Client: My target is Ribonuclease P protein component 2 from Pyrococcus horikoshii: MMRKLKTLPPTLRDKNRYIAFEIISDGDFTKDEVKELIWKSSLEVLGETGTAIVKPWLIKFDPNTKTGIVRCDREYVEYLRFALMLVSEFNGKRLIIRTLGVSGTIKRLKRKFLAKYGWK

My starting minibinder is: QKKNLLDQFIDSFKKFIKLAKKNGGDTKRIKKMAKKRLKSMKELGKEIPKYFKDSDVEYEDDD

Predicted starting complex, target first:
């Protein structure tokens, strides 16, 4: 058998991508607030159909550093990144959400982009 | 590769539009939202420069 038959084709691999992000704001946010603002932005920017395709999901948020991890479909990272940057205010608090990095695994994402914020 | 926050926004907008057009989507509403947000980010940078201080962005994808 050819060596290729031992390697899974790309279509059988994990279809997720993970975005490390930072919230720049004078205000503080809880994990629940961040989950809500991501969901609202996705619905407003992408619609219900687009949100169902992109599948945004907040994995973790550290309110002390205002950094977090959001998961989405690997083909639609740029849709979610843009939706995040469109968020300008939530609960009377101004903010900017910037991307720190993108990776196919949470492990590499933390090591490369979040370690300097104290993530393990 | 380091980019300020405005450059990062413009980059994400261009990539979004490219994907939306590839998929046959209407981009008119999104362009309007992006223009409004760009204006607000420029004003924020004038009013509260610390929102743009230390905005070094390392943007790497392992894949």
């Amino acid at each position: 058998m050819m060596r290729k038959l031992k390697t899974l084709p790309p279509t059988l691999r994990d279809k997720n991508r993970y975005i490390a992000f930072e919230i720049i704001s004078d205000g503080d946010f809880t994990k629940d607030e961040v989950k809500e603002l991501i969901w609202k932005s996705s619905l407003e920017v992408l619609g219900e159909t687009g949100t169902a395709i992109v599948k945004p999901w907040l994995i973790k948020f550290d309110p002390n550093t205002k950094t977090g991890i959001v998961r989405c479909d690997r083909e639609y990272v740029e849709y979610l990144r843009f939706a995040l940057m469109l968020v300008s205010e939530f609960n009377g608090k101004r903010l900017i959400i910037r991307t720190l990095g993108v990776s196919g695994t949470i492990k590499r994402l933390k090591r490369k982009f979040l370690a300097k914020y104290g993530w393990k | 590769q380091k980019k300020n926050l405005l450059d990062q926004f413009i980059d994400s907008f261009k990539k979004f539009i490219k994907l939306a057009k590839k998929n046959g989507g209407d981009t008119k509403r999104i362009k309007k939202m992006a223009k409004k947000r760009l204006k607000s980010m420029k004003e924020l940078g004038k009013e509260i420069p610390k929102y743009f201080k230390d905005s070094d962005v390392e943007y790497e994808d392992d894949d």

How does it sit?

Consultant: Its two helices cover a hydrophobic patch around the target's Phe82, Met85 and Leu86 and extend to Ile96. A loop then leads to a short strand that pairs with the backbone of target Val102. These structures, like every verdict on binding, are computed rather than measured.

Client: What does F13H/K50E/Y51W do?

Consultant: Binder Phe13 rests on the target's Phe82, Lys50 forms a salt bridge with its Asp26, and Tyr51 contacts its Ile24, Ser25, Asp26 and Ile96. The mutant is predicted to bind worse. The pose shifts, and although His13 still meets target Phe82, the salt bridge and the tyrosine's hydrogen bond to the Asp26 backbone disappear. No single mutation can be blamed.

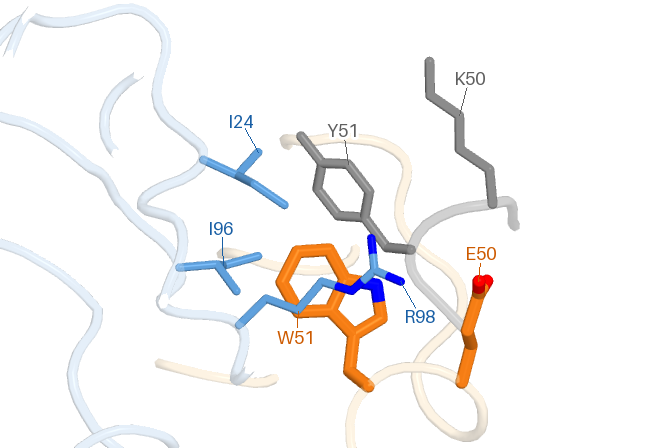
Y51W and K50E near target Ile24, Ile96 and Arg98, with the old binder overlaid on the new pose, old side chains gray, new ones orange and target residues blue. Each close-up shows one of several predicted models, with close polar atoms joined by dashes; the text follows the consensus of the predictions, so the two can differ.

Client: And L19A?

Consultant: Binder Leu19, in the first helix, lies against target Tyr79. The calculation disfavors this mutation. Alanine still touches the ring, but probably covers less of it.

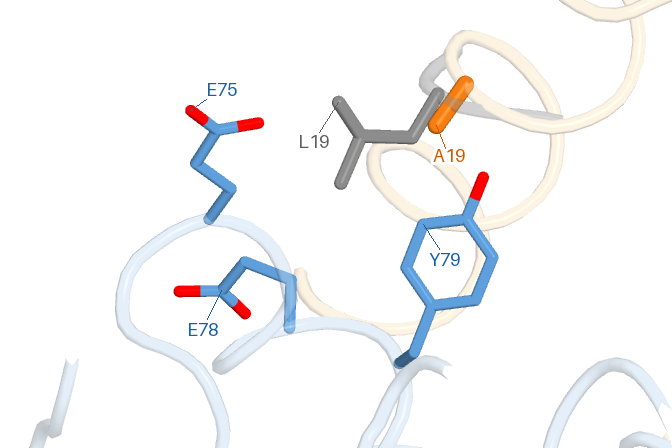
L19A beside target Glu75, Glu78 and Tyr79.

Client: What about R37M?

Consultant: From the second helix, binder Arg37 hydrogen-bonds to the target backbone at Met85, Val87 and Leu95. The mutant is expected to be a weaker binder. Methionine keeps the packing against target Leu86 and Ser88 but cannot donate hydrogen bonds to backbone carbonyls, which likely explains the loss.

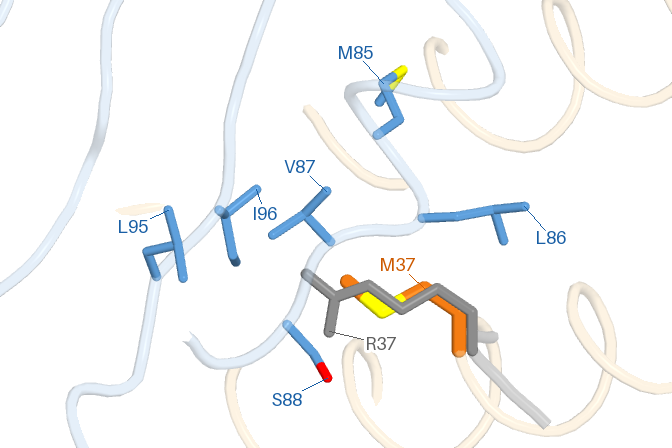
R37M among target Met85, Leu86, Val87, Ser88 and Leu95.

Client: How does L44I/D61Q fare?

Consultant: Binder Leu44, also in the second helix, sits on target Ile96, while Asp61 in the binder's strand has no lasting partner. The pair is predicted to be tolerated, without gain, so the parent sequence stays. Ile44 only grazes target Arg94 and Ile96, and Gln61 remains free, suggesting that neither original side chain contributes much.

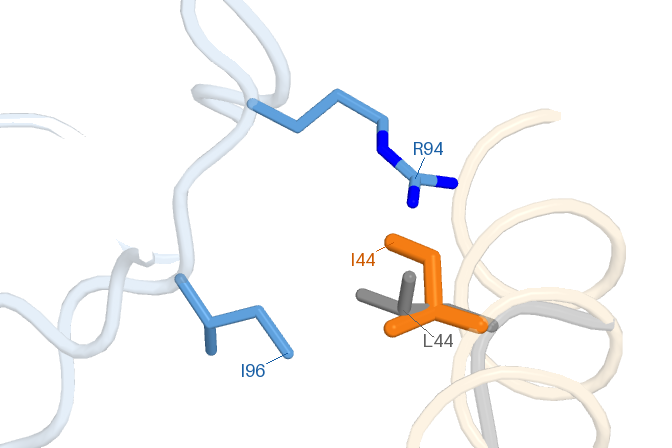
L44I near target Arg94 and Ile96.

Client: And D61L?

Consultant: This replaces the same unengaged aspartate, and the mutant is probably less likely to bind, by the model. Leu61 reaches target Arg17, while binder Phe16 loses target Val45. The contacts offer no clear explanation.

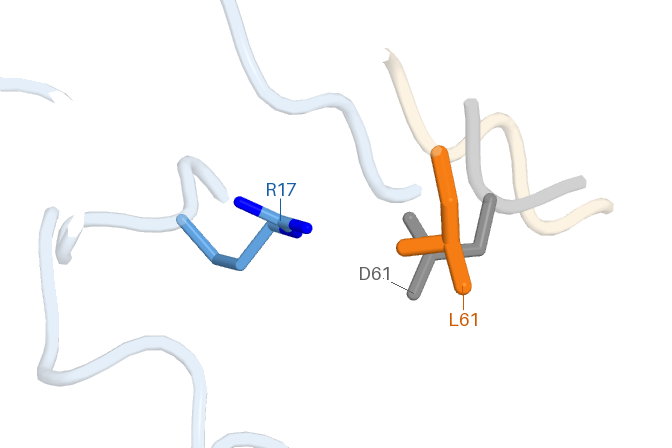
D61L near target Arg17, with the old binder overlaid on the new pose.

Client: What happens with F52W/D62W?

Consultant: Binder Phe52 brushes target Ile96, and binder Asp62 forms a salt bridge with target Arg108. The combination is predicted to be damaging, with some doubt. Trp52 finds no stable contact, and Trp62 lies against target Arg17 and Ser103. Giving up a charge pair on this basic surface may cost more than the packing returns.

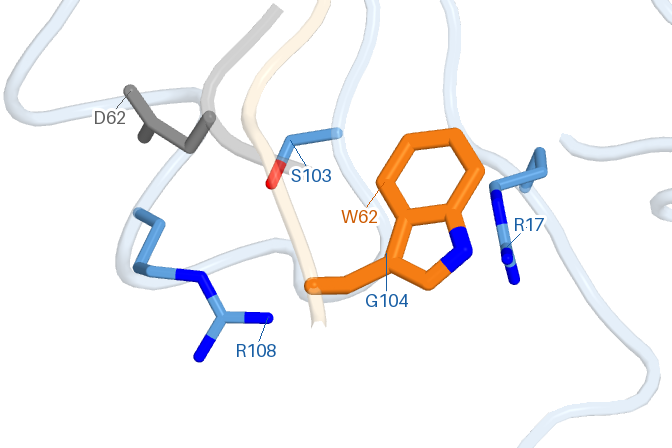
D62W near target Arg17, Ser103 and Arg108, with the old binder overlaid on the new pose.

Client: What about L44M?

Consultant: Binder Leu44 touches only Ile96 on the target. Methionine is predicted to be slightly advantageous, and this mutant becomes the parent sequence. Met44 spans target Arg94, Leu95 and Ile96, so its longer, flexible chain seems to reach surface that leucine misses.

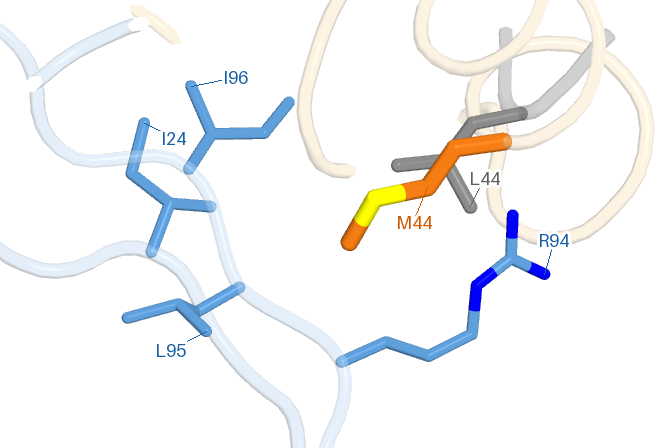
L44M beside target Arg94, Leu95 and Ile96.

Client: And M44Y/V57N?

Consultant: Met44 has those three contacts, while Val57 in the binder's loop skims target Thr99. This mutant is predicted to bind better and is carried forward. Tyr44 keeps the packing, adds target Ser25 and hydrogen-bonds to the backbone of target Asp26. Asn57 bonds to target Arg98. The ring plausibly fills the site more fully, though either mutation could contribute.

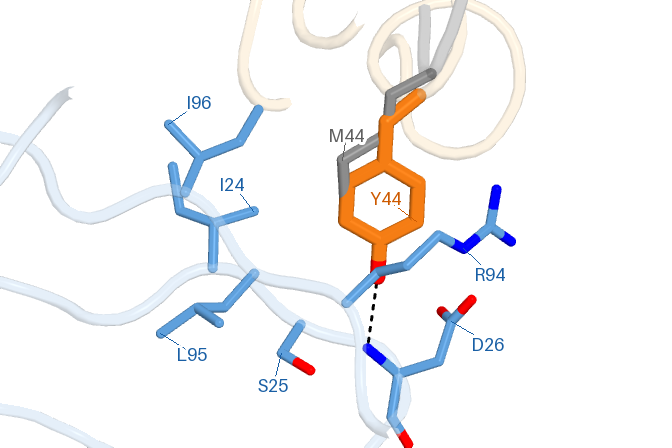
M44Y among target Ser25, Asp26, Arg94, Leu95 and Ile96.

Client: How about N23H/Y51W/E58D?

Consultant: In the parent sequence, Asn23 hydrogen-bonds to target Tyr79, Tyr51 rests on target Ile24, and Glu58 scarcely reaches target Leu100. The calculation slightly favors the mutant, so all three mutations are kept. His23 preserves the hydrogen bond and packs against target Tyr76 and Tyr79, while contacts at the other two positions change little. Packing between rings may supply the gain, but no mutant isolates it.

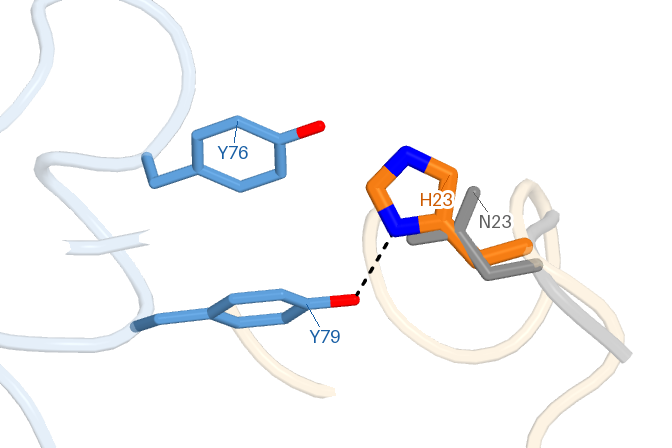
N23H beside target Tyr76 and Tyr79.

Client: What does D26S/Y44I/E60S do?

Consultant: The binder's own Asp26 has no regular contact, and its Tyr44 bridges the target segments around Asp26 and Arg94. Binder Glu60 pairs with the target's Val102 backbone, forms a salt bridge with its Lys112 and touches its Phe113. The mutant is expected to be a far weaker binder. Ile44 merely grazes target Arg94, and Ser60 keeps only the backbone pairing. Shrinking two engaged side chains is the likely cause.

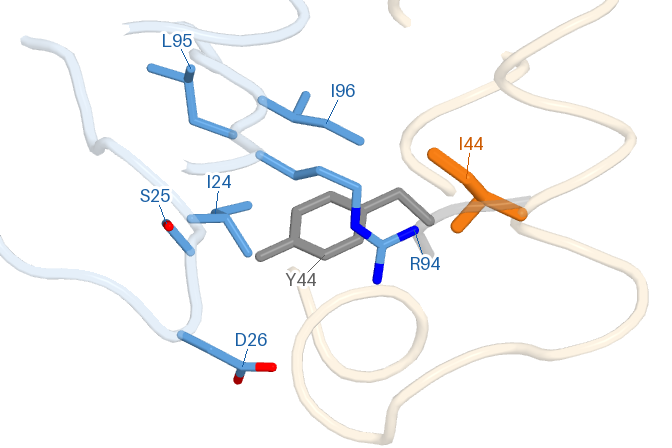
Y44I among target Ser25, Asp26, Arg94, Leu95 and Ile96.

Client: And Q8I/N57V/Y59F?

Consultant: Binder Gln8 touches target Met85 and hydrogen-bonds to target Thr99. Binder Asn57 now lacks a steady partner, and Tyr59 lies on the target's Arg81, Thr99, Gly101 and Val102. By the model, this mutant is less likely to bind. Phe59 retains the packing and Val57 makes a backbone hydrogen bond to target Arg98, but Ile8 holds only Met85. Losing glutamine's bonds to Thr99 is a plausible reason.

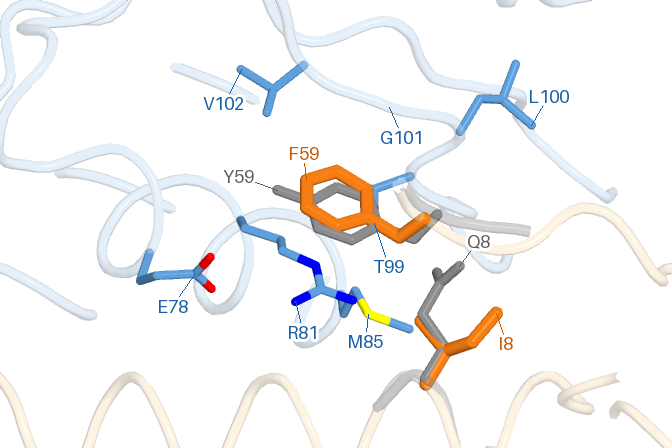
Y59F and Q8I near target Arg81, Met85, Thr99 and Val102.

Client: What about L5I/Y44W/E60D?

Consultant: Binder Leu5 contacts target Ile96 and Arg98, with Tyr44 and Glu60 placed as before. Predicted binding is about unchanged, and the parent sequence stays. Ile5 adds target Ile24, Trp44 covers target Ser88, Arg94 and Ile96 without tyrosine's hydrogen bonds, and Asp60 keeps only target Phe113. Bulk at position 44 may matter more than those bonds, although gains and losses could be cancelling.

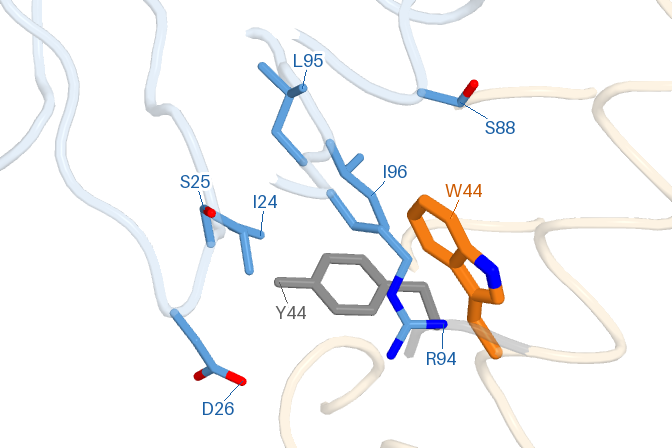
Y44W near target Asp26, Ser88, Arg94 and Ile96.

Client: How does I30V/R37T/E47W fare?

Consultant: Binder Ile30 touches target Phe82, Arg37 grips the target backbone around Leu86 and at Leu95, and Glu47 forms a salt bridge with target Arg94. The set is predicted to be severely damaging. Val30 still meets Phe82, but Thr37 reaches only Leu86, and Trp47 trades the salt bridge for packing on target Asp26 and Arg94. As with R37M, losing arginine's hydrogen bonds probably hurts, perhaps compounded by the missing charge pair.

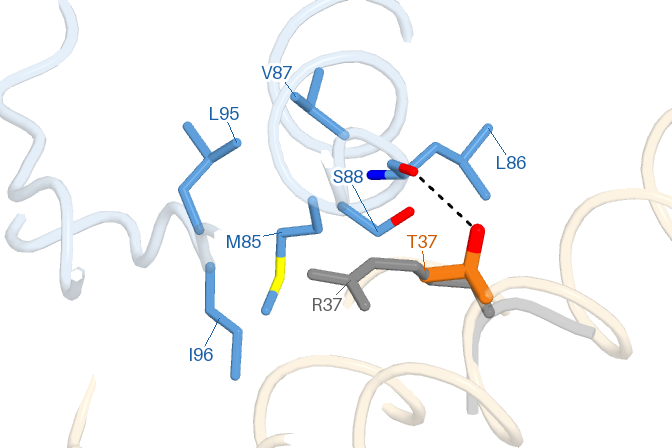
R37T among target Met85, Leu86, Val87, Ser88 and Leu95.

Client: And Y59F/D61Q?

Consultant: Binder Tyr59 sits on the patch between target Arg81 and Val102, and binder Asp61 now touches Val102 too. The calculation shows no real preference, so neither mutation is adopted. Phe59 keeps the packing and adds target Leu100, while Gln61 stays on Val102. The hydroxyl and the charge both appear dispensable.

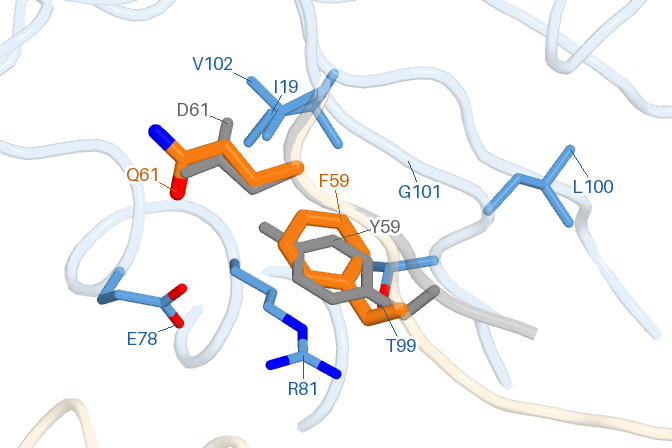
Y59F and D61Q near target Arg81, Thr99, Leu100 and Val102.

Client: Which design comes out best overall?

Consultant: The one carrying N23H/L44Y/Y51W/V57N/E58D, which has a confidently modelled interface and is predicted to bind far better than the start: QKKNLLDQFIDSFKKFIKLAKKHGGDTKRIKKMAKKRLKSMKEYGKEIPKWFKDSDNDYEDDD

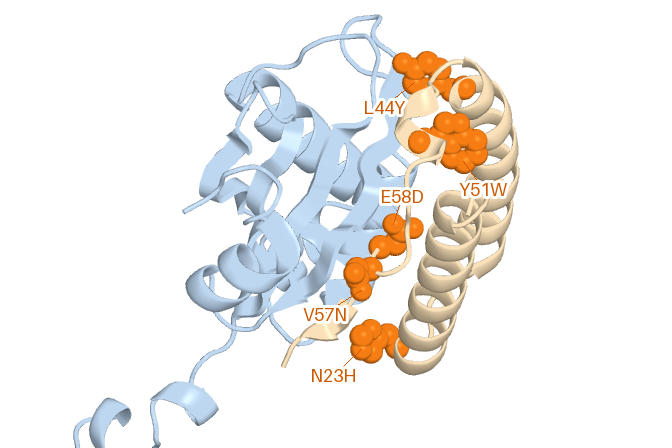
The whole final complex, with the target pale blue, the binder pale orange and side chains that differ from the start as orange spheres.

Client: So what does this target want from a binder?

Consultant: The predictions favor arginine at binder position 37 to bond with the target backbone, and a large aromatic at 44 beside target Arg94 and Ile96. Against target Tyr79 they favor leucine over alanine at 19, and possibly histidine at 23. Combined mutants suggest keeping a hydrogen-bonding Gln8 and acidic residues at 47, 60 and 62 near the target's basic side chains, while either tyrosine or phenylalanine serves at 59. Binder Phe9, Phe13 and Phe16 form the modelled hydrophobic center around target Phe82, though none is varied alone. The predictions argue against replacing Arg37, shrinking positions 19 or 44, and, less certainly, trading salt bridges for bulky hydrophobic groups.